Engineer: The target is a SpoVG family septation protein from Pygmaiobacter massiliensis, or possibly one domain of it.

Target sequence: MNFKVLEFQRLNTKGTCKALATVQFEGCLLVEGIKLLKLPSGYRLSMPTRKAADCYHEIVKITAPEVSKSLRRTLIEEYEEKGEHHAARPI

The binder is an antibody Fv, starting from: VH: EVQLVQSGAEVKKPGESLKISCKASGYTFTSYYIGWVRQMPGKGLEWMGIIDPSDSDTRYSPSFQGQVTISADKSISTAYLQWSSLKASDTAMYYCARLDPRAIKLDYWGQGTLVTVSS VL: DIQMTQSPSSLSASVGDRVTITCQASQDIRDFLNWYQQKPGKAPKLLIYDADDLQTGVPSRFSGSGSGTDFTLTISSLQPEDIATYYCQQTYSEDDFTFGQGTKVEIK

Structure prediction before any mutation:
């Protein structure tokens, strides 16, 4: 599955969410609000969610592990190696 | 070459305090995390917790919360594991390992520190 | 709390045999699964990370597979130096990176 990062916004926060991304899959599906999290345990992706009852549920899921892994690595590279590309806003 | 060198073996009595060390070299210390793993004699590996040395943010396994303290001194590239009051059940091998937060993997390990706690 | 169960607990095989070790998670952990080798008297060594990625410097006879709850470590042709205990570890949890209980591999 081919994907392209169309938008990448670094967040200058003390929280775990470090970036937001918009990703286009197969040239035809756009997914907004993909989060790059930096937890004490390492980097994670969070897909878009909705609130249902008392918790948040991902409404987009990547079921192919190779695609999920490739996307995670792509966003980490964008965050760490191109830190000056999209300057973080002051908090 | 990445190296994690741990402090030497310890023989202690119940109730004594102890602080063991893990000195890192060969990489930028604050760019990786340090995790601690316990292995009791003849047993498997147990996760204890992790520290980000850049800001000292620390997370403990629920089994070890309140039992040990994990800390780091980034000025000398060293992580620590400490007990305020040792128990005989703390007798084990203790490993530090470097965690790569990019892939969440323990890619380099210290040689281990044997801690023996007996009356 | 995520429990990791390895099978078998131990095995004995001949040099050149294909060896398969399995690891089962108590819940879906996606691909957040690592494999380690620990030789007697030594620190553990990382073999596989993210379920199926080979760590640099690890022989290509080692491979990992699986996602979700069921994972496999395969040694395509067992060598004498592969005598060790093998551990899986989940890294899905934020606060508890639990290991499996280990699988001891011996040569017949």

Which site on the target are we discussing?

Analyst: It takes in a loop and its flanking strands, from Lys38 to Arg44, and a helical face from Pro65 to Glu80. Binder residues carry H: or L: for the heavy or light chain, numbered sequentially along each, and target residues have no prefix. All structures and binding effects here are predictions from modelled interfaces, not measurements. The best design so far is the template, and the starting one has no reliable binding pose.

Engineer: What does H:S54E/H:L106D do, adding acids to CDR-H2 and CDR-H3?

Analyst: Without a reliable pose, neither H:Ser54 nor H:Leu106 has a known partner. The pair is computed to be unfavorable. The mutant's placement is just as uncertain, so contacts offer no explanation.

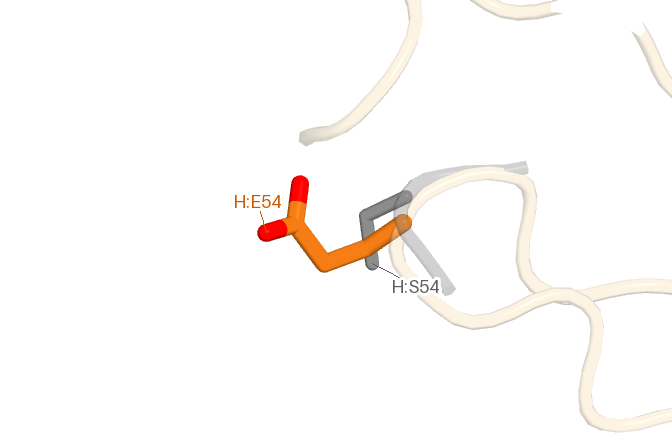
H:S54E has no target residue near enough to draw; close-ups show the old side chain gray, the new one orange and target residues blue. The close-ups each come from a single predicted structure, whose polar contacts are dashed; the discussion ignores those that don't recur across predictions.

Engineer: And L:Y92F/L:S93L, which makes CDR-L3 more hydrophobic?

Analyst: The contacts of L:Tyr92 and L:Ser93 are unknown. Predicted affinity decreases. Both positions lose a hydroxyl, but with the pose unresolved I cannot say whether that matters.

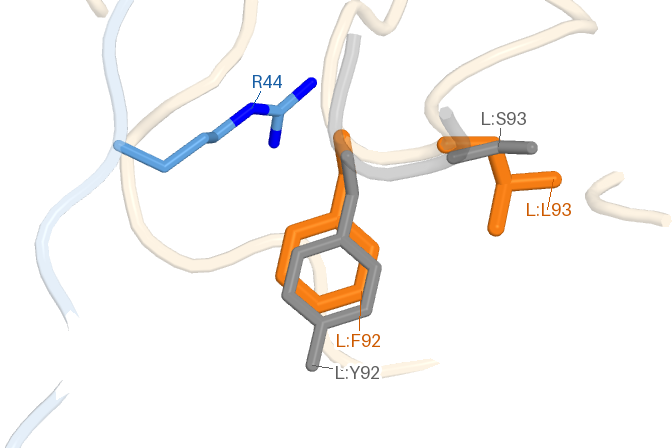
L:Y92F and L:S93L are shown with target Arg44.

Engineer: H:R59L/L:R30V/L:D53Q removes charges from CDR-H2, CDR-L1 and CDR-L2. How does it fare?

Analyst: None of the old side chains has an established partner. Together the edits are computed to be unfavorable. No dependable pose emerges, and their effects cannot be separated.

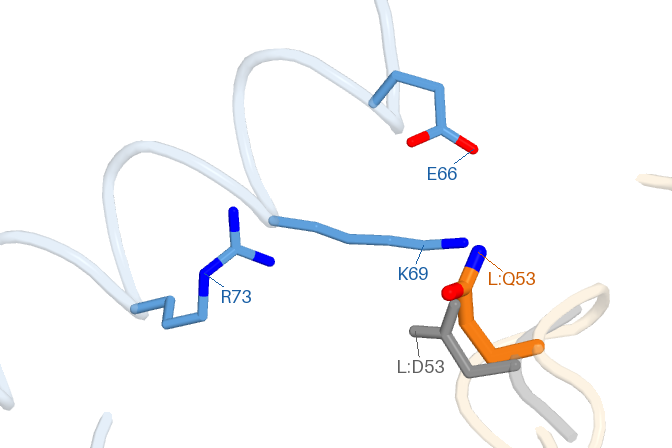
L:D53Q appears with target Glu66, Lys69 and Arg73.

Engineer: What about L:F32I in CDR-L1?

Analyst: I cannot place the ring of L:Phe32 against the target. Swapping it for a branched aliphatic side chain decreases predicted affinity, and the binder's position stays uncertain.

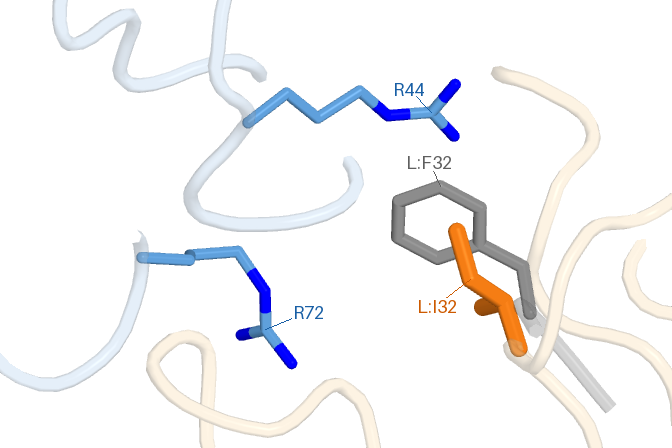
L:F32I is drawn beside target Arg44 and Arg72.

Engineer: H:R102L trades a positive charge in CDR-H3 for a hydrocarbon. What follows?

Analyst: H:Arg102 has no assignable contacts yet. The trade is computed to be unfavorable. Leucine gives up arginine's reach and hydrogen bonding, though no trustworthy pose ties the result to either.

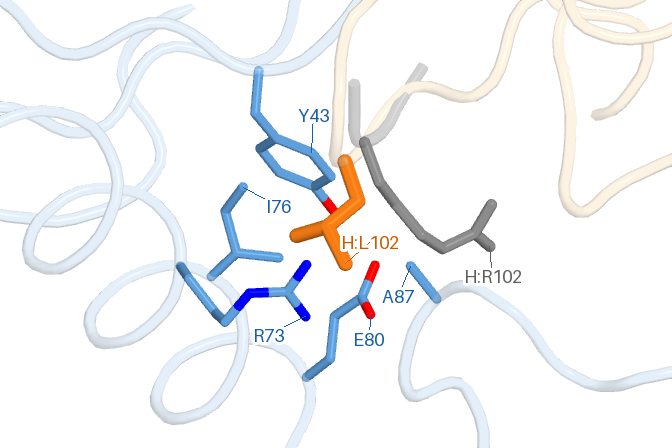
H:R102L is shown among target Tyr43, Arg73, Ile76, Glu80 and Ala87.

Engineer: How about L:Y49R, in the framework just before CDR-L2?

Analyst: What L:Tyr49 touches is undetermined. With arginine there, predicted affinity decreases. Added positive charge might suit this basic site poorly, but that is conjecture while the pose is unsettled.

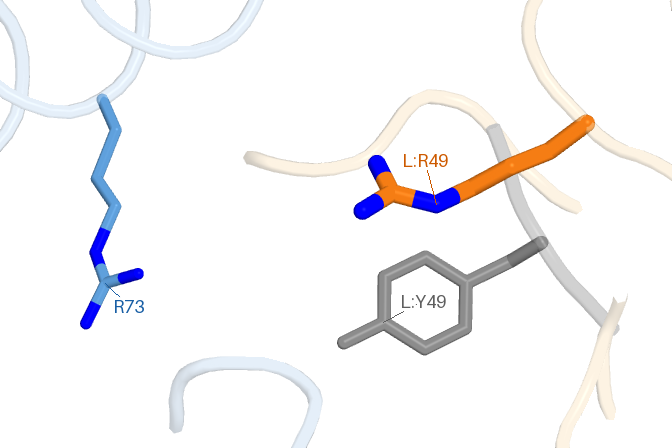
L:Y49R is shown with target Arg73.

Engineer: Position 59 again, this time H:R59F alone?

Analyst: H:Arg59 still has no defined partner. Phenylalanine is computed to be unfavorable, as was the combination containing leucine. Neither mutant docks convincingly enough to show why.

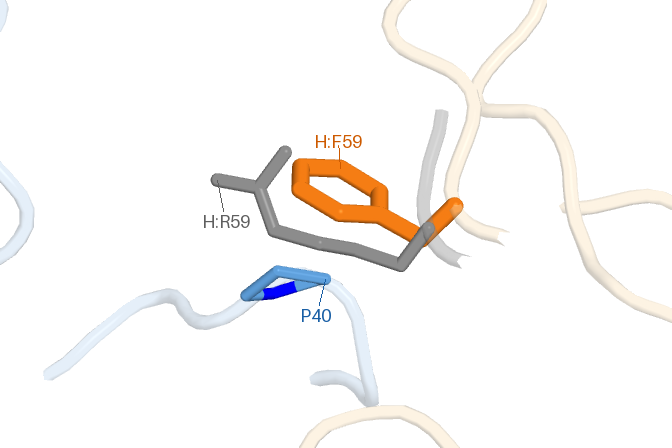
H:R59F appears with target Pro40.

Engineer: H:Y33E/H:I104F takes a ring out of CDR-H1 and puts one into CDR-H3. What is the effect?

Analyst: Neither H:Tyr33 nor H:Ile104 can be assigned a contact. The result is a decrease in predicted affinity. The pose remains doubtful, and either edit could be responsible.

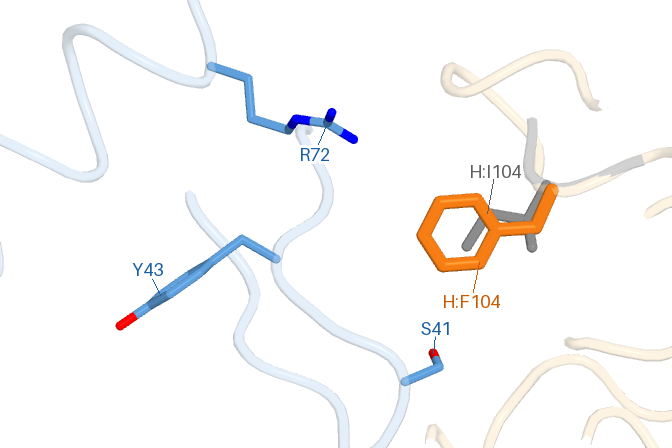
H:I104F is shown with target Ser41, Tyr43 and Arg72, the old binder laid onto the new pose.

Engineer: And enlarging the CDR-H1 ring with H:Y33W?

Analyst: The partners of H:Tyr33 are still unknown. Tryptophan is computed to be unfavorable, and the extra aromatic surface brings no reliable pose. The template remains the starting design.

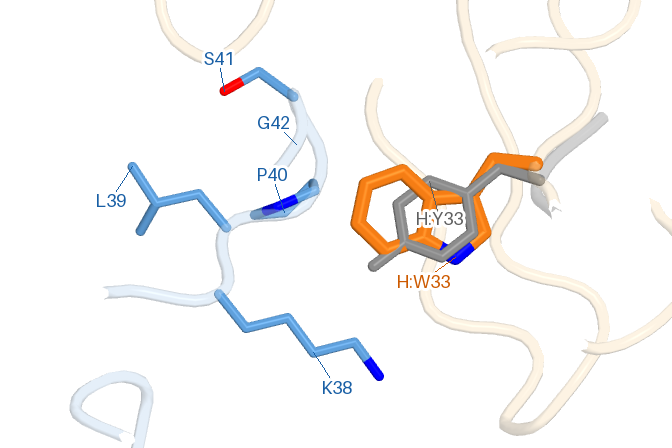
H:Y33W is drawn with the target stretch from Lys38 to Gly42.

Engineer: What happens with H:D57G/H:L99F, in CDR-H2 and CDR-H3?

Analyst: H:Asp57 and H:Leu99 likewise lack known contacts. Predicted affinity increases greatly, and this mutant becomes the template. There is now a credible pose, with H:Phe99 against Ser41 and H:Gly57 making no consistent contact. The ring may give the target loop a broad surface to rest on, while glycine may relieve an awkward charge or backbone constraint. Since they arrive together, neither gets the credit alone.

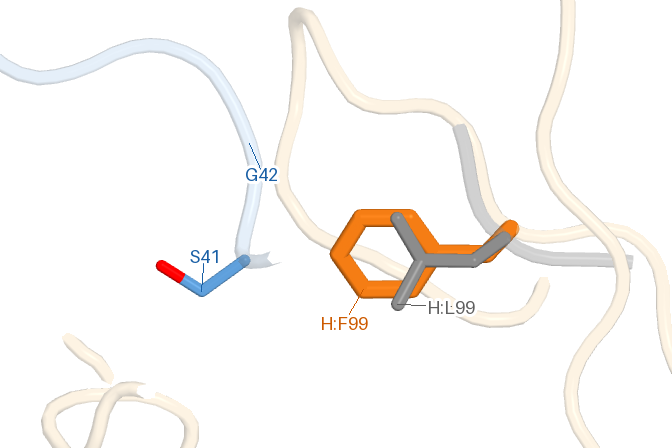
H:L99F is shown with target Ser41 and Gly42.

Engineer: On that template, what does H:I104L do?

Analyst: H:Ile104 lies against Arg44 and Arg72. Its isomer is computed to be favorable and is carried forward. H:Leu104 keeps Arg72 and meets Gly42 in place of Arg44, while L:Glu94 gains contact with Leu39. Size and hydrophobicity hardly change, so shape is the likely reason: branching farther from the backbone may fit better between the target's loop and helix.

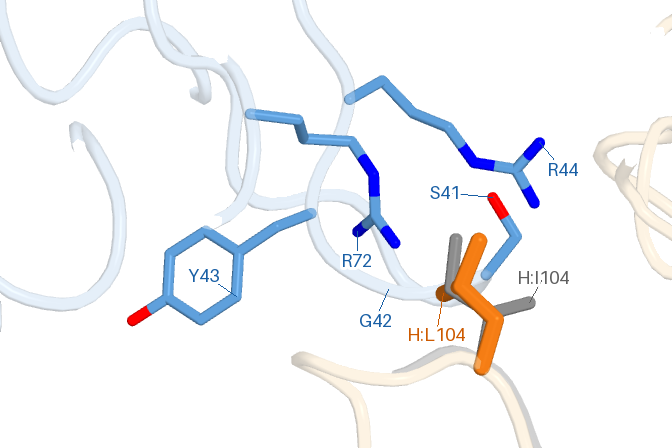
H:I104L appears with target Ser41, Gly42, Tyr43, Arg44 and Arg72.

Engineer: What about L:R30M in CDR-L1?

Analyst: L:Arg30 hydrogen-bonds to Ser68. Predicted affinity is essentially unchanged, so the template stays. L:Met30 gives up that bond and rests on Pro65, perhaps exchanging a polar contact for a nonpolar one of similar worth.

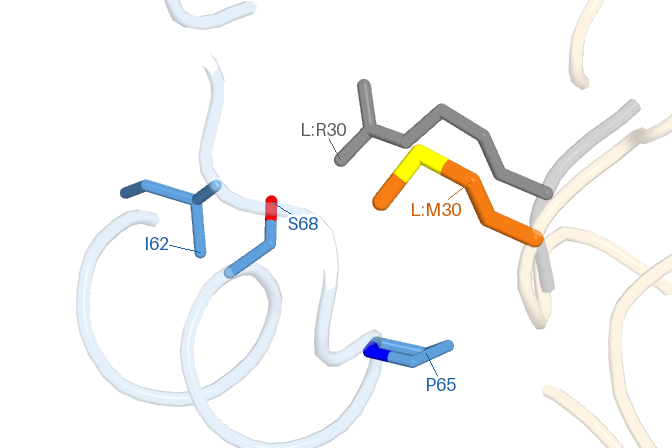
L:R30M is drawn with target Ile62, Pro65 and Ser68.

Engineer: L:D52R reverses a charge in CDR-L2. How does that go?

Analyst: L:Asp52 forms a salt bridge with Lys69 but sits near the like-charged Glu66. The reversal is computed to be about neutral and is not kept. L:Arg52 bridges to Glu66 and now has Lys69 as its like-charged neighbor. With opposite target charges side by side, either sign probably earns both attraction and repulsion. Elsewhere, L:Asp31 comes close to Glu66, and L:Phe32 loses contact with Arg44.

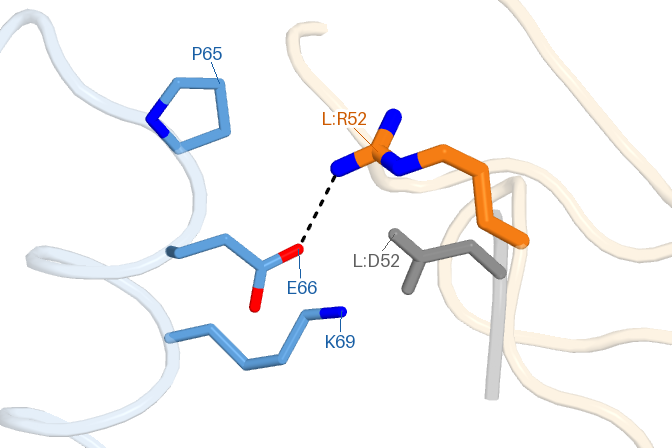
L:D52R is shown with target Pro65, Glu66 and Lys69.

Engineer: What if the methionine comes with other edits, as L:R30M/L:D31L/L:D53E?

Analyst: In the template, L:Arg30 bonds to Ser68, L:Asp31 touches Pro65, and L:Asp53 forms salt bridges with Lys69 and Arg73. The combination increases predicted affinity, and all three edits enter the template. L:Met30 lies on Pro65, L:Leu31 spreads across Pro65, Glu66 and Lys69, and L:Glu53 retains the salt bridges. L:Phe32 loses its Arg44 contact.

Leucine plausibly covers the proline ring and the hydrocarbon parts of the charged side chains, while removing an acid near Glu66. Glutamate's extra length may also ease its pairing. L:R30M alone is neutral, which points to the other edits or to cooperation among them, without singling one out.

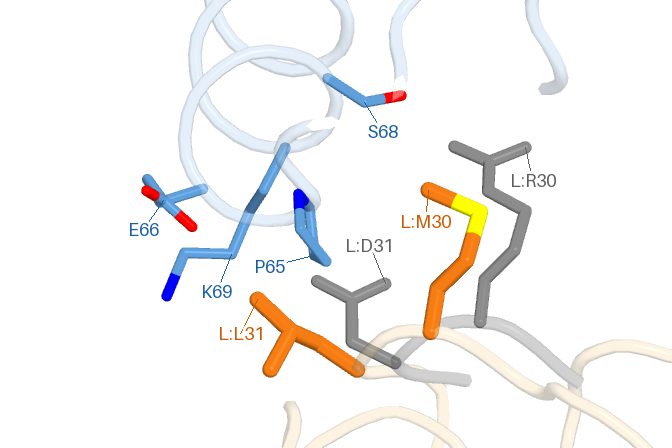
L:D31L and L:R30M appear with target Pro65, Glu66, Ser68 and Lys69.

Engineer: How does H:Y33V/L:D50E/L:S93T compare?

Analyst: H:Tyr33 contacts Lys38, Pro40 and Gly42 and hydrogen-bonds to the Leu39 backbone. L:Asp50, in CDR-L2, lies against Lys69 and forms a salt bridge with Arg73, while L:Ser93 only grazes Ser41 and Arg44. This set is computed to be unfavorable, so the template stands.

H:Val33 just brushes Pro40. L:Glu50 keeps the old contacts and adds a salt bridge with Arg72, and L:Thr93 makes a backbone hydrogen bond to Arg44. H:Ile50 also reaches Ser41, H:Pro101 bonds to Arg72 through its backbone, and L:Phe32 touches Arg72. Those gains do not explain the outcome. Losing tyrosine's contacts could contribute, but no edit is isolated.

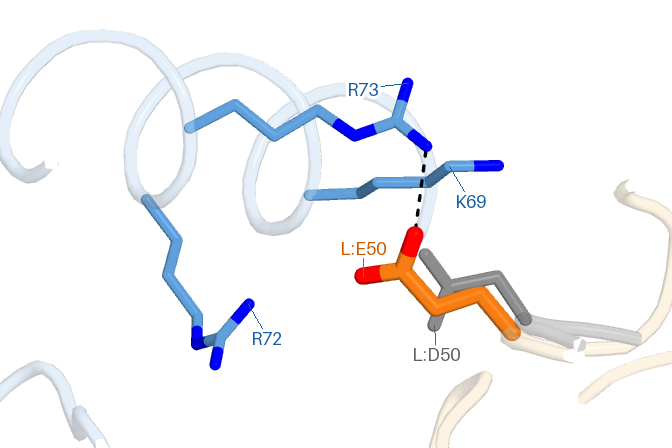
L:D50E is shown with target Lys69, Arg72 and Arg73.

Engineer: And H:Y33G by itself?

Analyst: That removes the same tyrosine, with its contacts to Lys38, Pro40 and Gly42 and its bond to the Leu39 backbone. Predicted affinity increases, and the edit is kept. H:Gly33 has no stable target contact, but H:Asp52 now meets Pro40, H:Phe99 reaches Gly42, and H:Pro101 touches Lys38.

I infer that the vacated space lets the target loop settle against these neighbors. That fits the unfavorable prediction for tryptophan, albeit on an earlier template. Valine and glutamate may still obstruct the loop, or their companion edits may be responsible. Either way, losing tyrosine's contacts need not be costly.

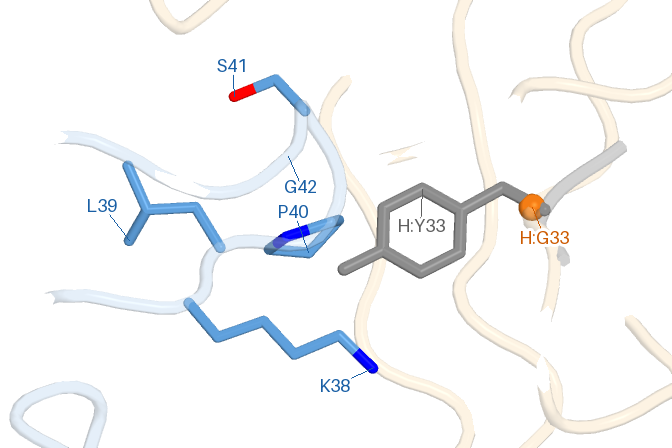
H:Y33G is drawn with target Lys38, Leu39, Pro40, Ser41 and Gly42.

Engineer: Which design is best overall?

Analyst: The one carrying H:Y33G/H:D57G/H:L99F/H:I104L and L:R30M/L:D31L/L:D53E. Its predicted affinity is far above that of the start, and its interface is modelled with confidence.

Final sequence: VH: EVQLVQSGAEVKKPGESLKISCKASGYTFTSYGIGWVRQMPGKGLEWMGIIDPSDSGTRYSPSFQGQVTISADKSISTAYLQWSSLKASDTAMYYCARFDPRALKLDYWGQGTLVTVSS VL: DIQMTQSPSSLSASVGDRVTITCQASQDIMLFLNWYQQKPGKAPKLLIYDADELQTGVPSRFSGSGSGTDFTLTISSLQPEDIATYYCQQTYSEDDFTFGQGTKVEIK

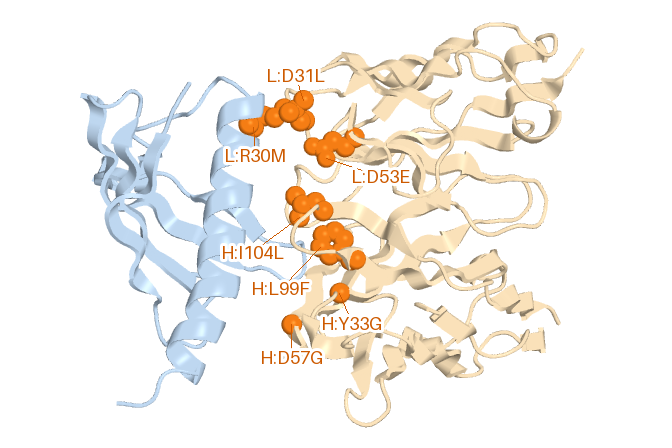
The whole final complex shows the target in pale blue, the binder in pale orange and the side chains that differ from the start as orange spheres.

Engineer: So what does this target want from a binder?

Analyst: At its loop, the predictions favor a close fit with room to settle. That means no side chain at H:33, aromatic H:Phe99 against Ser41 and Gly42, and H:Leu104 between Gly42 and Arg72. H:Gly57 accompanies the phenylalanine, though its own role is unresolved. H:Ile50, H:Asp52 and H:Arg59 surround Pro40, with the aspartate also pairing with Lys38, and L:Glu94 and L:Phe97 meet Ser41. Backbone hydrogen bonds join H:Pro101 to Tyr43, and L:Thr91, L:Tyr92 and L:Ser93 to Arg44.

Along the helix, they favor nonpolar cover near Pro65 from L:Met30 and L:Leu31, with acids at L:50 and L:53 facing Lys69 and Arg73. L:Phe32 lies on Arg72, and the long, basic H:Arg102 runs past Tyr43 and Ile76 to pair with Glu80.

They argue against a large ring at H:33. More tentatively, because these results precede a reliable pose, they disfavor leucine at H:102, phenylalanine at H:59, isoleucine at L:32 and arginine at L:49. Reversing the charge at L:52 brings no predicted gain, and added contacts alone do not ensure one.